# Shaping a minibinder against a BFN domain-containing protein

The target is a bacterial BFN domain-containing protein, or possibly one domain of it. The binding site spans several strands, a neighboring helix and loop, and segments toward the C-terminus.

Target sequence: MLLKMKVFGLTIDPVTNVPIVILKDEDEKNALPVWIGVLEASAIASELEKVQFTRPMTHDLLKEVVRQTGASVNKIEVTDLKDNVYYATIFLTGRDGDFKVDSRPSDAIALALRTNAPIFVESTVLDKSRSMDLKTEPKQKVKDSSSSLDDFAPGDFGKYKM

Starting binder, 67 residues in three helices: GERERLLRRLERAFREHMYWLEKMKERARGKSVWEIVGMDKDPEYMYYYEKARIALREYYIVLDKLQ

A model of the two together, with the target as the first chain:
């Protein structure tokens, strides 16, 4: 069963310092925390804050490439949680019909926010998430570029002499 | 110059964001992730959260001016 959810916010795991995107359904009865990388959290955060960049960032560029091919984003689904890895699928309509793209939840969410596409979560993912060992954080399908905010916080590149 | 002023703004916004983020973490100390999910009902946590959001927004605005 698919539950429609929205990005409720971003926070940080105080133990691991890893960013967490929180999804909640409209009734706020169900929640899904998803641990994500710092760079991917930045993509989500910048869109939540409605920052209008003069140059397209990665997920703005992705949106534009999708648009230029004549496709539109219908929805995204967080479809599975297997071996502590979350799986997502982006559903699109193109010139020749509907198609799907496998994705990390963080990228799918960042794209959904930019395209105003609905976000759905399989109820089995919610069940699996709540039954997991809370000391073992779930991971996305593909490891994000950074696993800790302390290692790669926004603006951190200005600290290096080079 | 303007670039140097923008870099100072960027640094201040980053430091402010990290300050409020640390306040959020202190408020959430000892809580499970499921308890943290419910902290939208904690006025002190949400005050820190909002301040962190504002600082982060300023950071991105300045970053864009430097690109």
């Amino acid at each position: 069963m698919l539950l429609k959810m929205k990005v409720f916010g971003l926070t940080i795991d105080p133990v691991t310092n890893v960013p967490i995107v929180i999804l909640k359904d409209e009734d706020e009865k169900n929640a899904l925390p998803v641990w994500i990388g710092v760079l991917e959290a930045s993509a989500i955060a910048s869109e939540l804050e409605k920052v209008q960049f003069t140059r397209p960032m990665t997920h703005d560029l992705l949106k534009e490439v999708v648009r230029q091919t004549g496709a539109s984003v219908n929805k995204i689904e967080v479809t599975d949680l297997k071996d502590n890895v979350y799986y997502a699928t982006i559903f699109l309509t193109g010139r020749d019909g509907d198609f799907k793209v496998d994705s990390r939840p963080s990228d799918a969410i960042a794209l959904a926010l930019r395209t105003n596409a609905p976000i759905f979560v399989e109820s089995t993912v919610l069940d699996k998430s709540r039954s997991m060992d809370l000391k073992t954080e779930p991971k996305q399908k593909v490891k994000d570029s950074s696993s800790s905010l302390d290692d790669f916080a926004p603006g951190d590149f200005g600290k290096y002499k080079m | 110059g303007e670039r140097e002023r923008l870099l100072r703004r960027l640094e201040r916004a980053f430091r402010e964001h990290m300050y409020w983020l640390e306040k959020m973490k202190e408020r959430a100390r000892g809580k499970s992730v499921w308890e943290i999910v419910g902290m939208d009902k904690d006025p002190e946590y949400m005050y820190y959260y909002e301040k962190a959001r504002i600082a982060l927004r300023e950071y991105y605005i300045v970053l864009d001016k430097l690109q």

All structures and outcomes here are computed predictions, untested by experiment. Each design edits the parent, meaning the best binder so far.

## Helix 1 and the target's P14 loop

Were the binder to carry A28P, how would it fare against the parent? Likely worse. Binder A28 only grazes target P14, and with proline the complex cannot be placed reliably. Proline lacks the backbone NH that a helix uses for hydrogen bonding, so it may distort helix 1.

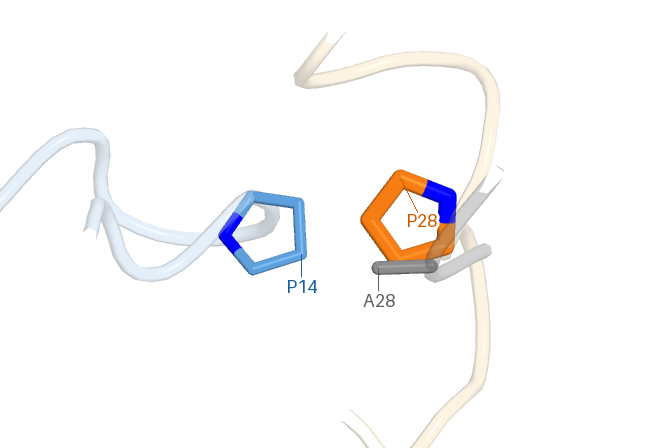
A28P beside target P14, with the old side chain gray, the new one orange and target residues blue. Each close-up shows one of several predicted models, with close polar atoms joined by dashes; the discussion ignores those that don't recur across predictions.

Is K25R+R57Y predicted to outperform the parent? No, it is predicted to do far worse. Binder K25 lies against target I12 and P14 and hydrogen-bonds to N17, while binder R57 bonds to the backbone of target E49. The edited binder has no dependable pose, and either edit could be responsible.

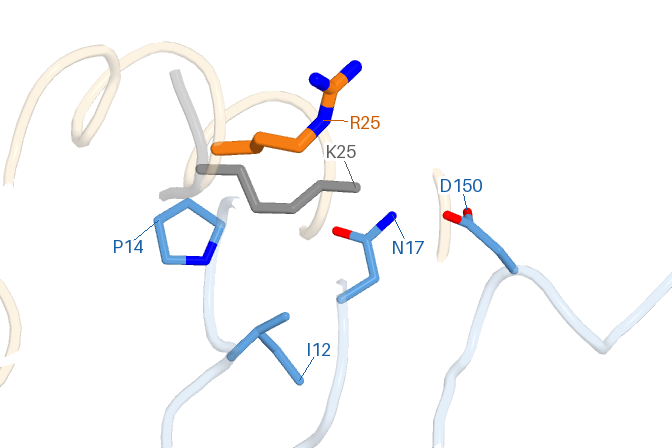
K25R with target I12, P14, N17 and D150.

## Helix 3 and the target's S42 to F53 stretch

Would D40W+Y60V bind more weakly than the parent, or more strongly? Far more weakly, by prediction. Binder D40 touches target F8 and forms a salt bridge with K24, which tryptophan cannot do. Binder Y60 hydrogen-bonds to target S42 and rests on S46, V51 and F53, a patch valine may be too short to cover. No reliable pose emerges, and the two effects cannot be separated.

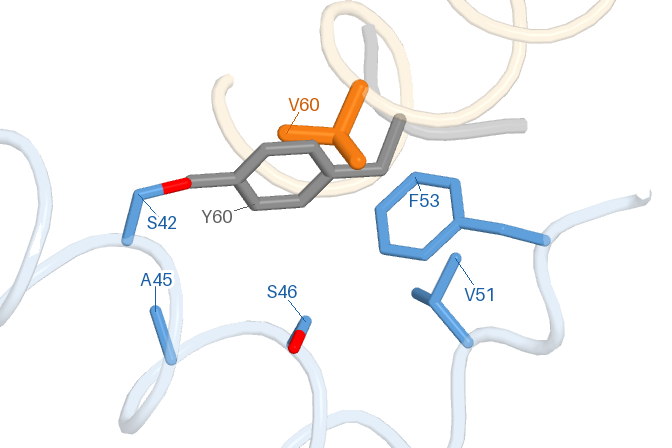
Y60V with target S42, A45, S46, V51 and F53.

How would a binder carrying Y60L compare with the parent? Likely better, and it becomes the new parent. Leucine gives up the hydrogen bonds to target S42 but still meets S46, V51 and F53. The pose shifts, and binder K25 now also leans on target N17. Nonpolar fit at position 60 appears to matter more than tyrosine's hydroxyl.

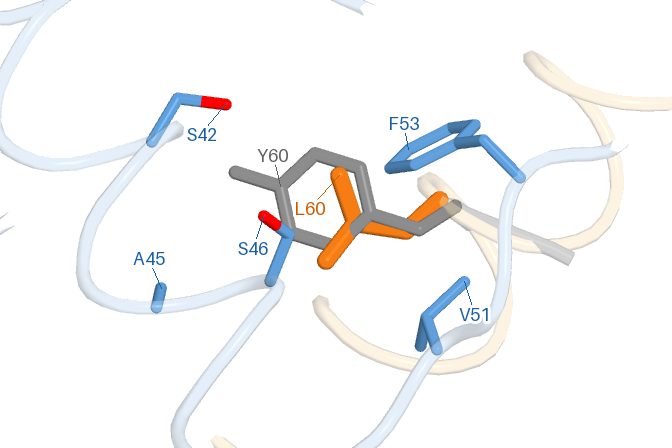
Y60L with target S42, A45, S46, V51 and F53.

Is R57G expected to beat the parent? No, it is expected to fall far short. Glycine removes the side chain that bonds to the backbone of target E49, and the pose becomes uncertain. Its flexibility may also loosen helix 3.

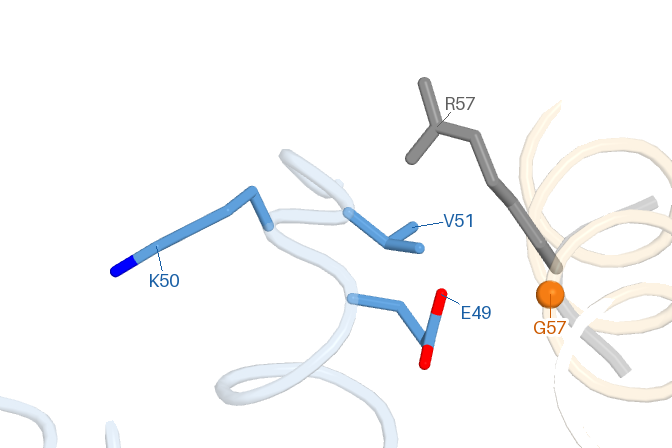
R57G beside target E49, K50 and V51.

Would R57L weaken or strengthen binding? It is predicted to weaken it greatly, again leaving no trustworthy pose. Leucine suits a helix, so flexibility alone is unlikely to explain this position. Like glycine, it offers neither a side-chain hydrogen bond nor a positive charge near target E49.

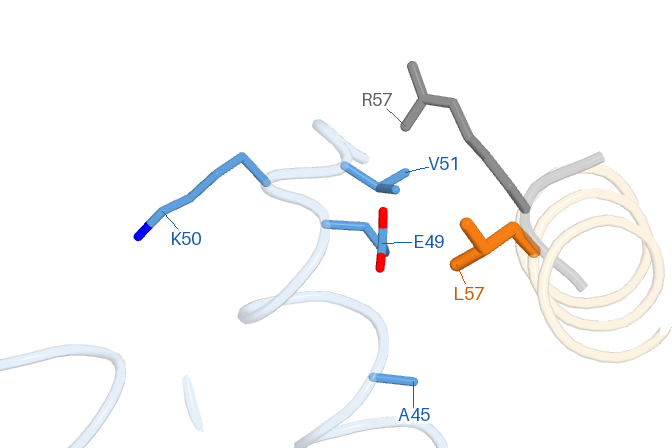
R57L beside target A45, E49, K50 and V51.

## The target's strands and C-terminal segment

Were the binder to carry V37D, how would it fare? Likely far worse than the parent. Binder V37, in helix 2, sits on target I22, and with aspartate no clear pose forms. Burying a charge against this nonpolar strand residue is probably costly.

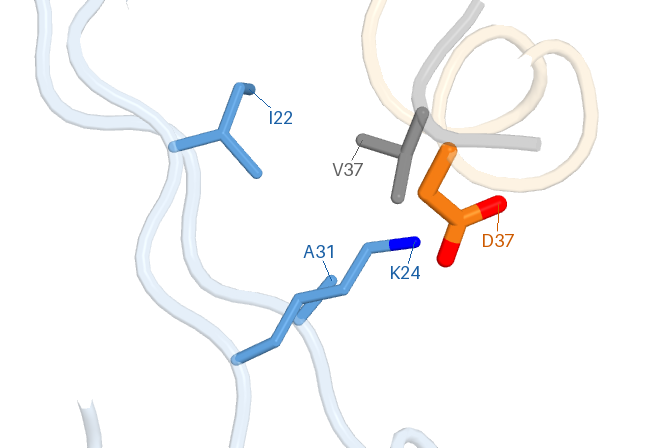
V37D with target I22, K24 and A31.

Does Y59T outperform the parent? No, its predicted binding is worse. Binder Y59, in helix 3, just brushes target F157, whereas threonine makes no lasting contact. Binder F14 also loses target A153 and P154, and binder K25 stops leaning on target N17. The ring may therefore support the interface beyond its own light contact.

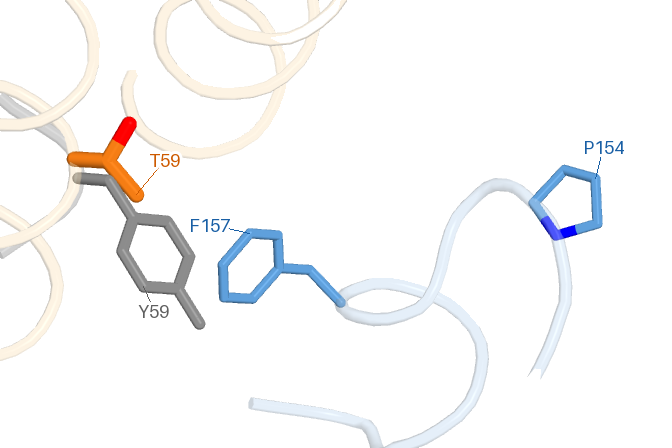
Y59T with target P154 and F157.

Would G38N bind more weakly or more strongly? More strongly, by prediction, and the edit is kept. Binder G38, in helix 2, has no steady partner, while asparagine hydrogen-bonds to target K24, a plausible source of the gain. Nearby contacts rearrange too. Binder W34 trades target A31 and L134 for packing and a hydrogen bond with D133, binder V37 gains target A31, and binder V33 loses target L134.

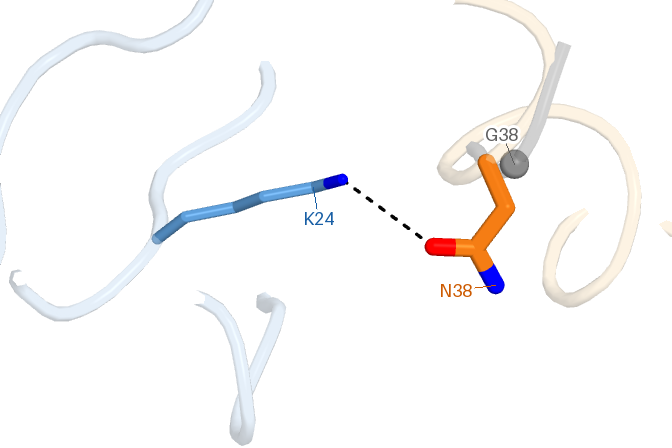
G38N beside target K24.

How would A28S+V37I fare against the parent? Likely worse. Serine skims target P14 as alanine does, and isoleucine keeps valine's contacts with target I22 and A31 and its backbone hydrogen bond to K24. The contacts do not explain the decline.

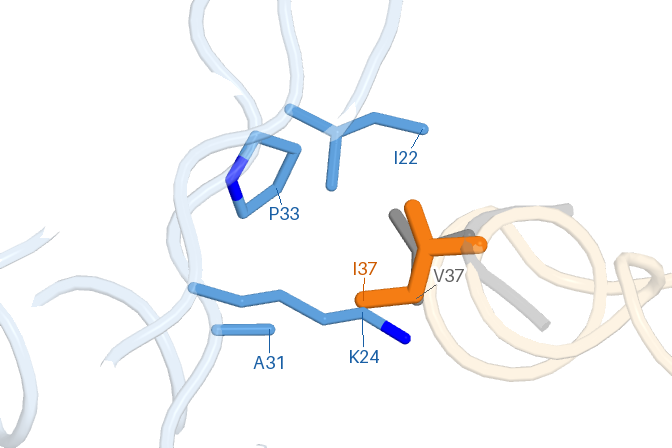
V37I with target I22, K24, A31 and P33.

Is L7Y+F14E+K25E predicted to surpass the parent? No, it is predicted to do far worse. In helix 1, position 7 loses a faint contact with target M162, and position 14 exchanges target A153 and P154 for G155. Position 25 keeps target P14 but loses I12 and the bond to N17. Glutamate probably suits these largely nonpolar patches poorly, though no edit is tested alone.

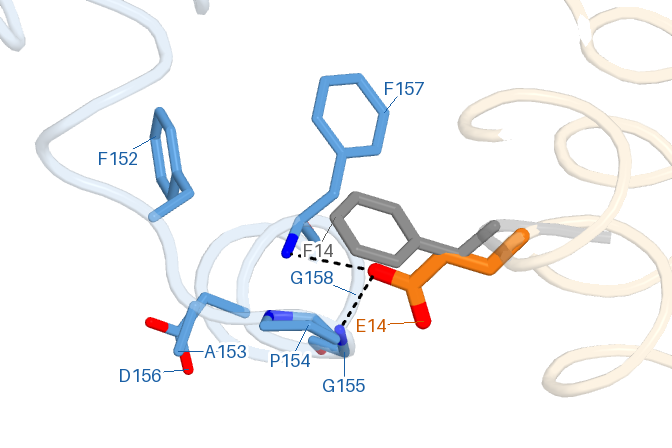
F14E with the target's F152 to G158 segment.

## Packing sites and the binder surface around them

Would V33I+R57K+L60F weaken or strengthen binding? It is predicted to strengthen it, and all three edits carry forward. Binder I33 keeps target P33 and W35 and adds L134. Binder F60 keeps leucine's contacts and adds target S42 and A45. Binder K57 stays against target E49 without the backbone hydrogen bond, and binder W34 loses its bond to target D133. Broader packing may outweigh the lost bonds, but the credit belongs to the set.

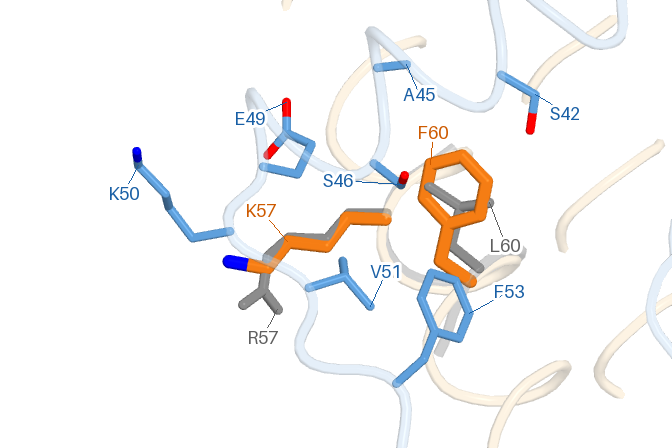
L60F and R57K with target S42, A45, S46, E49, V51 and F53.

Were the binder to carry R5E+K51R, how would it fare? Likely on par with the parent, which stays. Neither position, in helices 1 and 3 respectively, holds a steady target contact before or after, consistent with the neutral result.

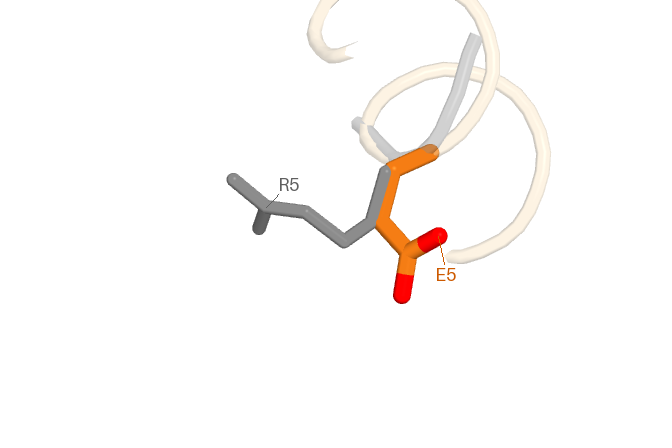
R5E, with no target residue close enough to be drawn.

Does K25Y+W34Y+Q67W beat the parent? No, its predicted binding is far worse. In the parent, binder K25 meets target I12, P14 and N17, binder W34 lies on target P33, R130 and L134, and the binder's terminal Q67 touches target R55. With all three changed, the pose is too uncertain to show which loss matters.

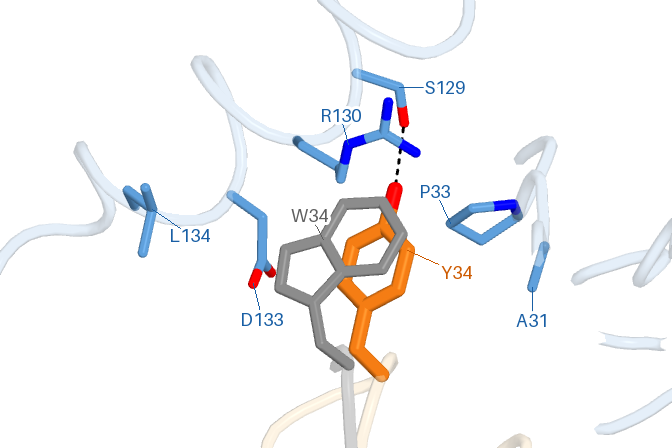
W34Y with target A31, P33, R130, D133 and L134.

Would V37D+L66Y bind more weakly or more strongly? Far more weakly, as modelled. Binder position 37 loses target I22, A31 and K24, and position 66 loses a glancing contact with target M162. The pose shifts, removing the packing of binder K25, I33 and I36 on target N17, P33 and P14, respectively. V37D is the likelier cause, given its earlier result alone.

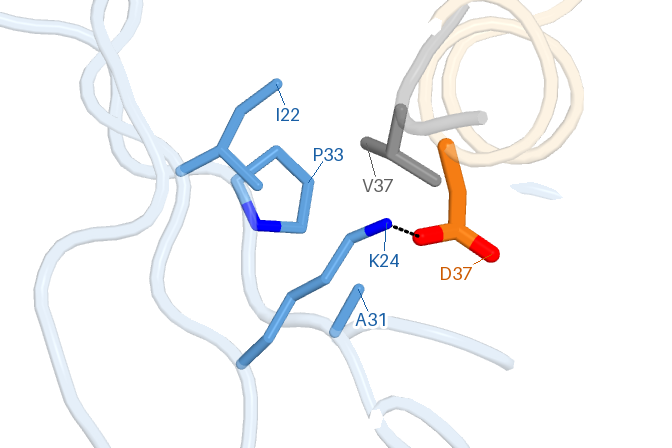
V37D with target I22, K24, A31 and P33.

How would a binder carrying L7E+R12E compare with the parent? Likely better, and both edits are kept. Neither helix 1 position contacts the target steadily before or after, so contacts offer no explanation. The added negative charge might act at longer range, but that is conjecture.

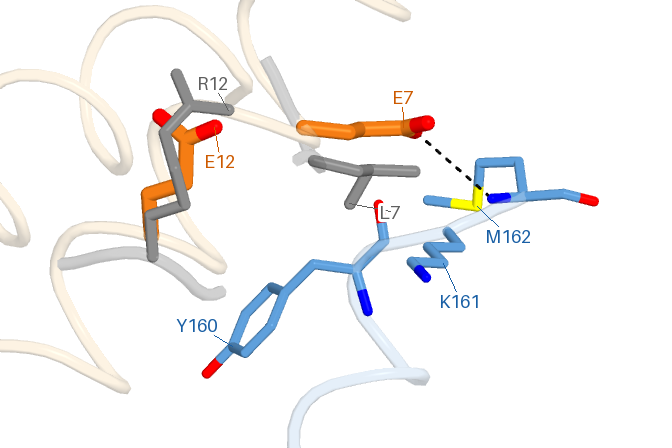
L7E and R12E with target Y160, K161 and M162.

## The whole interface

The best design is the starting binder with L7E+R12E+V33I+G38N+R57K+Y60F, and it is predicted to bind far better than the start.

Final sequence: GERERLERRLEEAFREHMYWLEKMKERARGKSIWEIVNMDKDPEYMYYYEKARIALKEYFIVLDKLQ

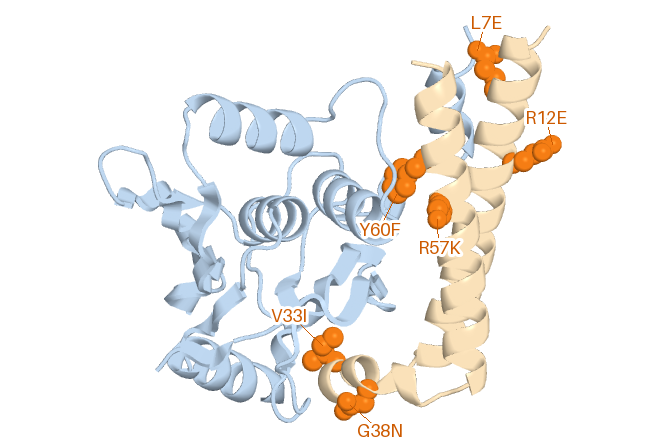
The final complex, with the target pale blue, the binder pale orange and side chains that differ from the start as orange spheres.

In helix 1, the predictions favor keeping aromatic F14 against target P154 and F157, and K25 across target I12, P14 and N17, although both are changed only alongside other edits. Nonpolar binder M18 and L21 meet target L149 and I12.

In helix 2, they favor hydrophobic I33, W34 and V37 over the strand surface formed by target I22, A31, P33 and W35. Beside these, polar N38 and acidic D40 of the binder engage target K24.

In helix 3, they favor leucine or phenylalanine at position 60 against target S46, V51 and F53, a long, positively charged side chain at 57 beside target E49, and the ring of Y59 near target F157. Binder Y45, R53 and D64, never edited, make polar contacts with target T11, E49 and T54, respectively.

The predictions disfavor proline at binder position 28, aspartate at 37, glycine or leucine at 57, and threonine at 59. Overall, they favor covering the target's nonpolar patches closely and placing polar side chains where the target offers a partner.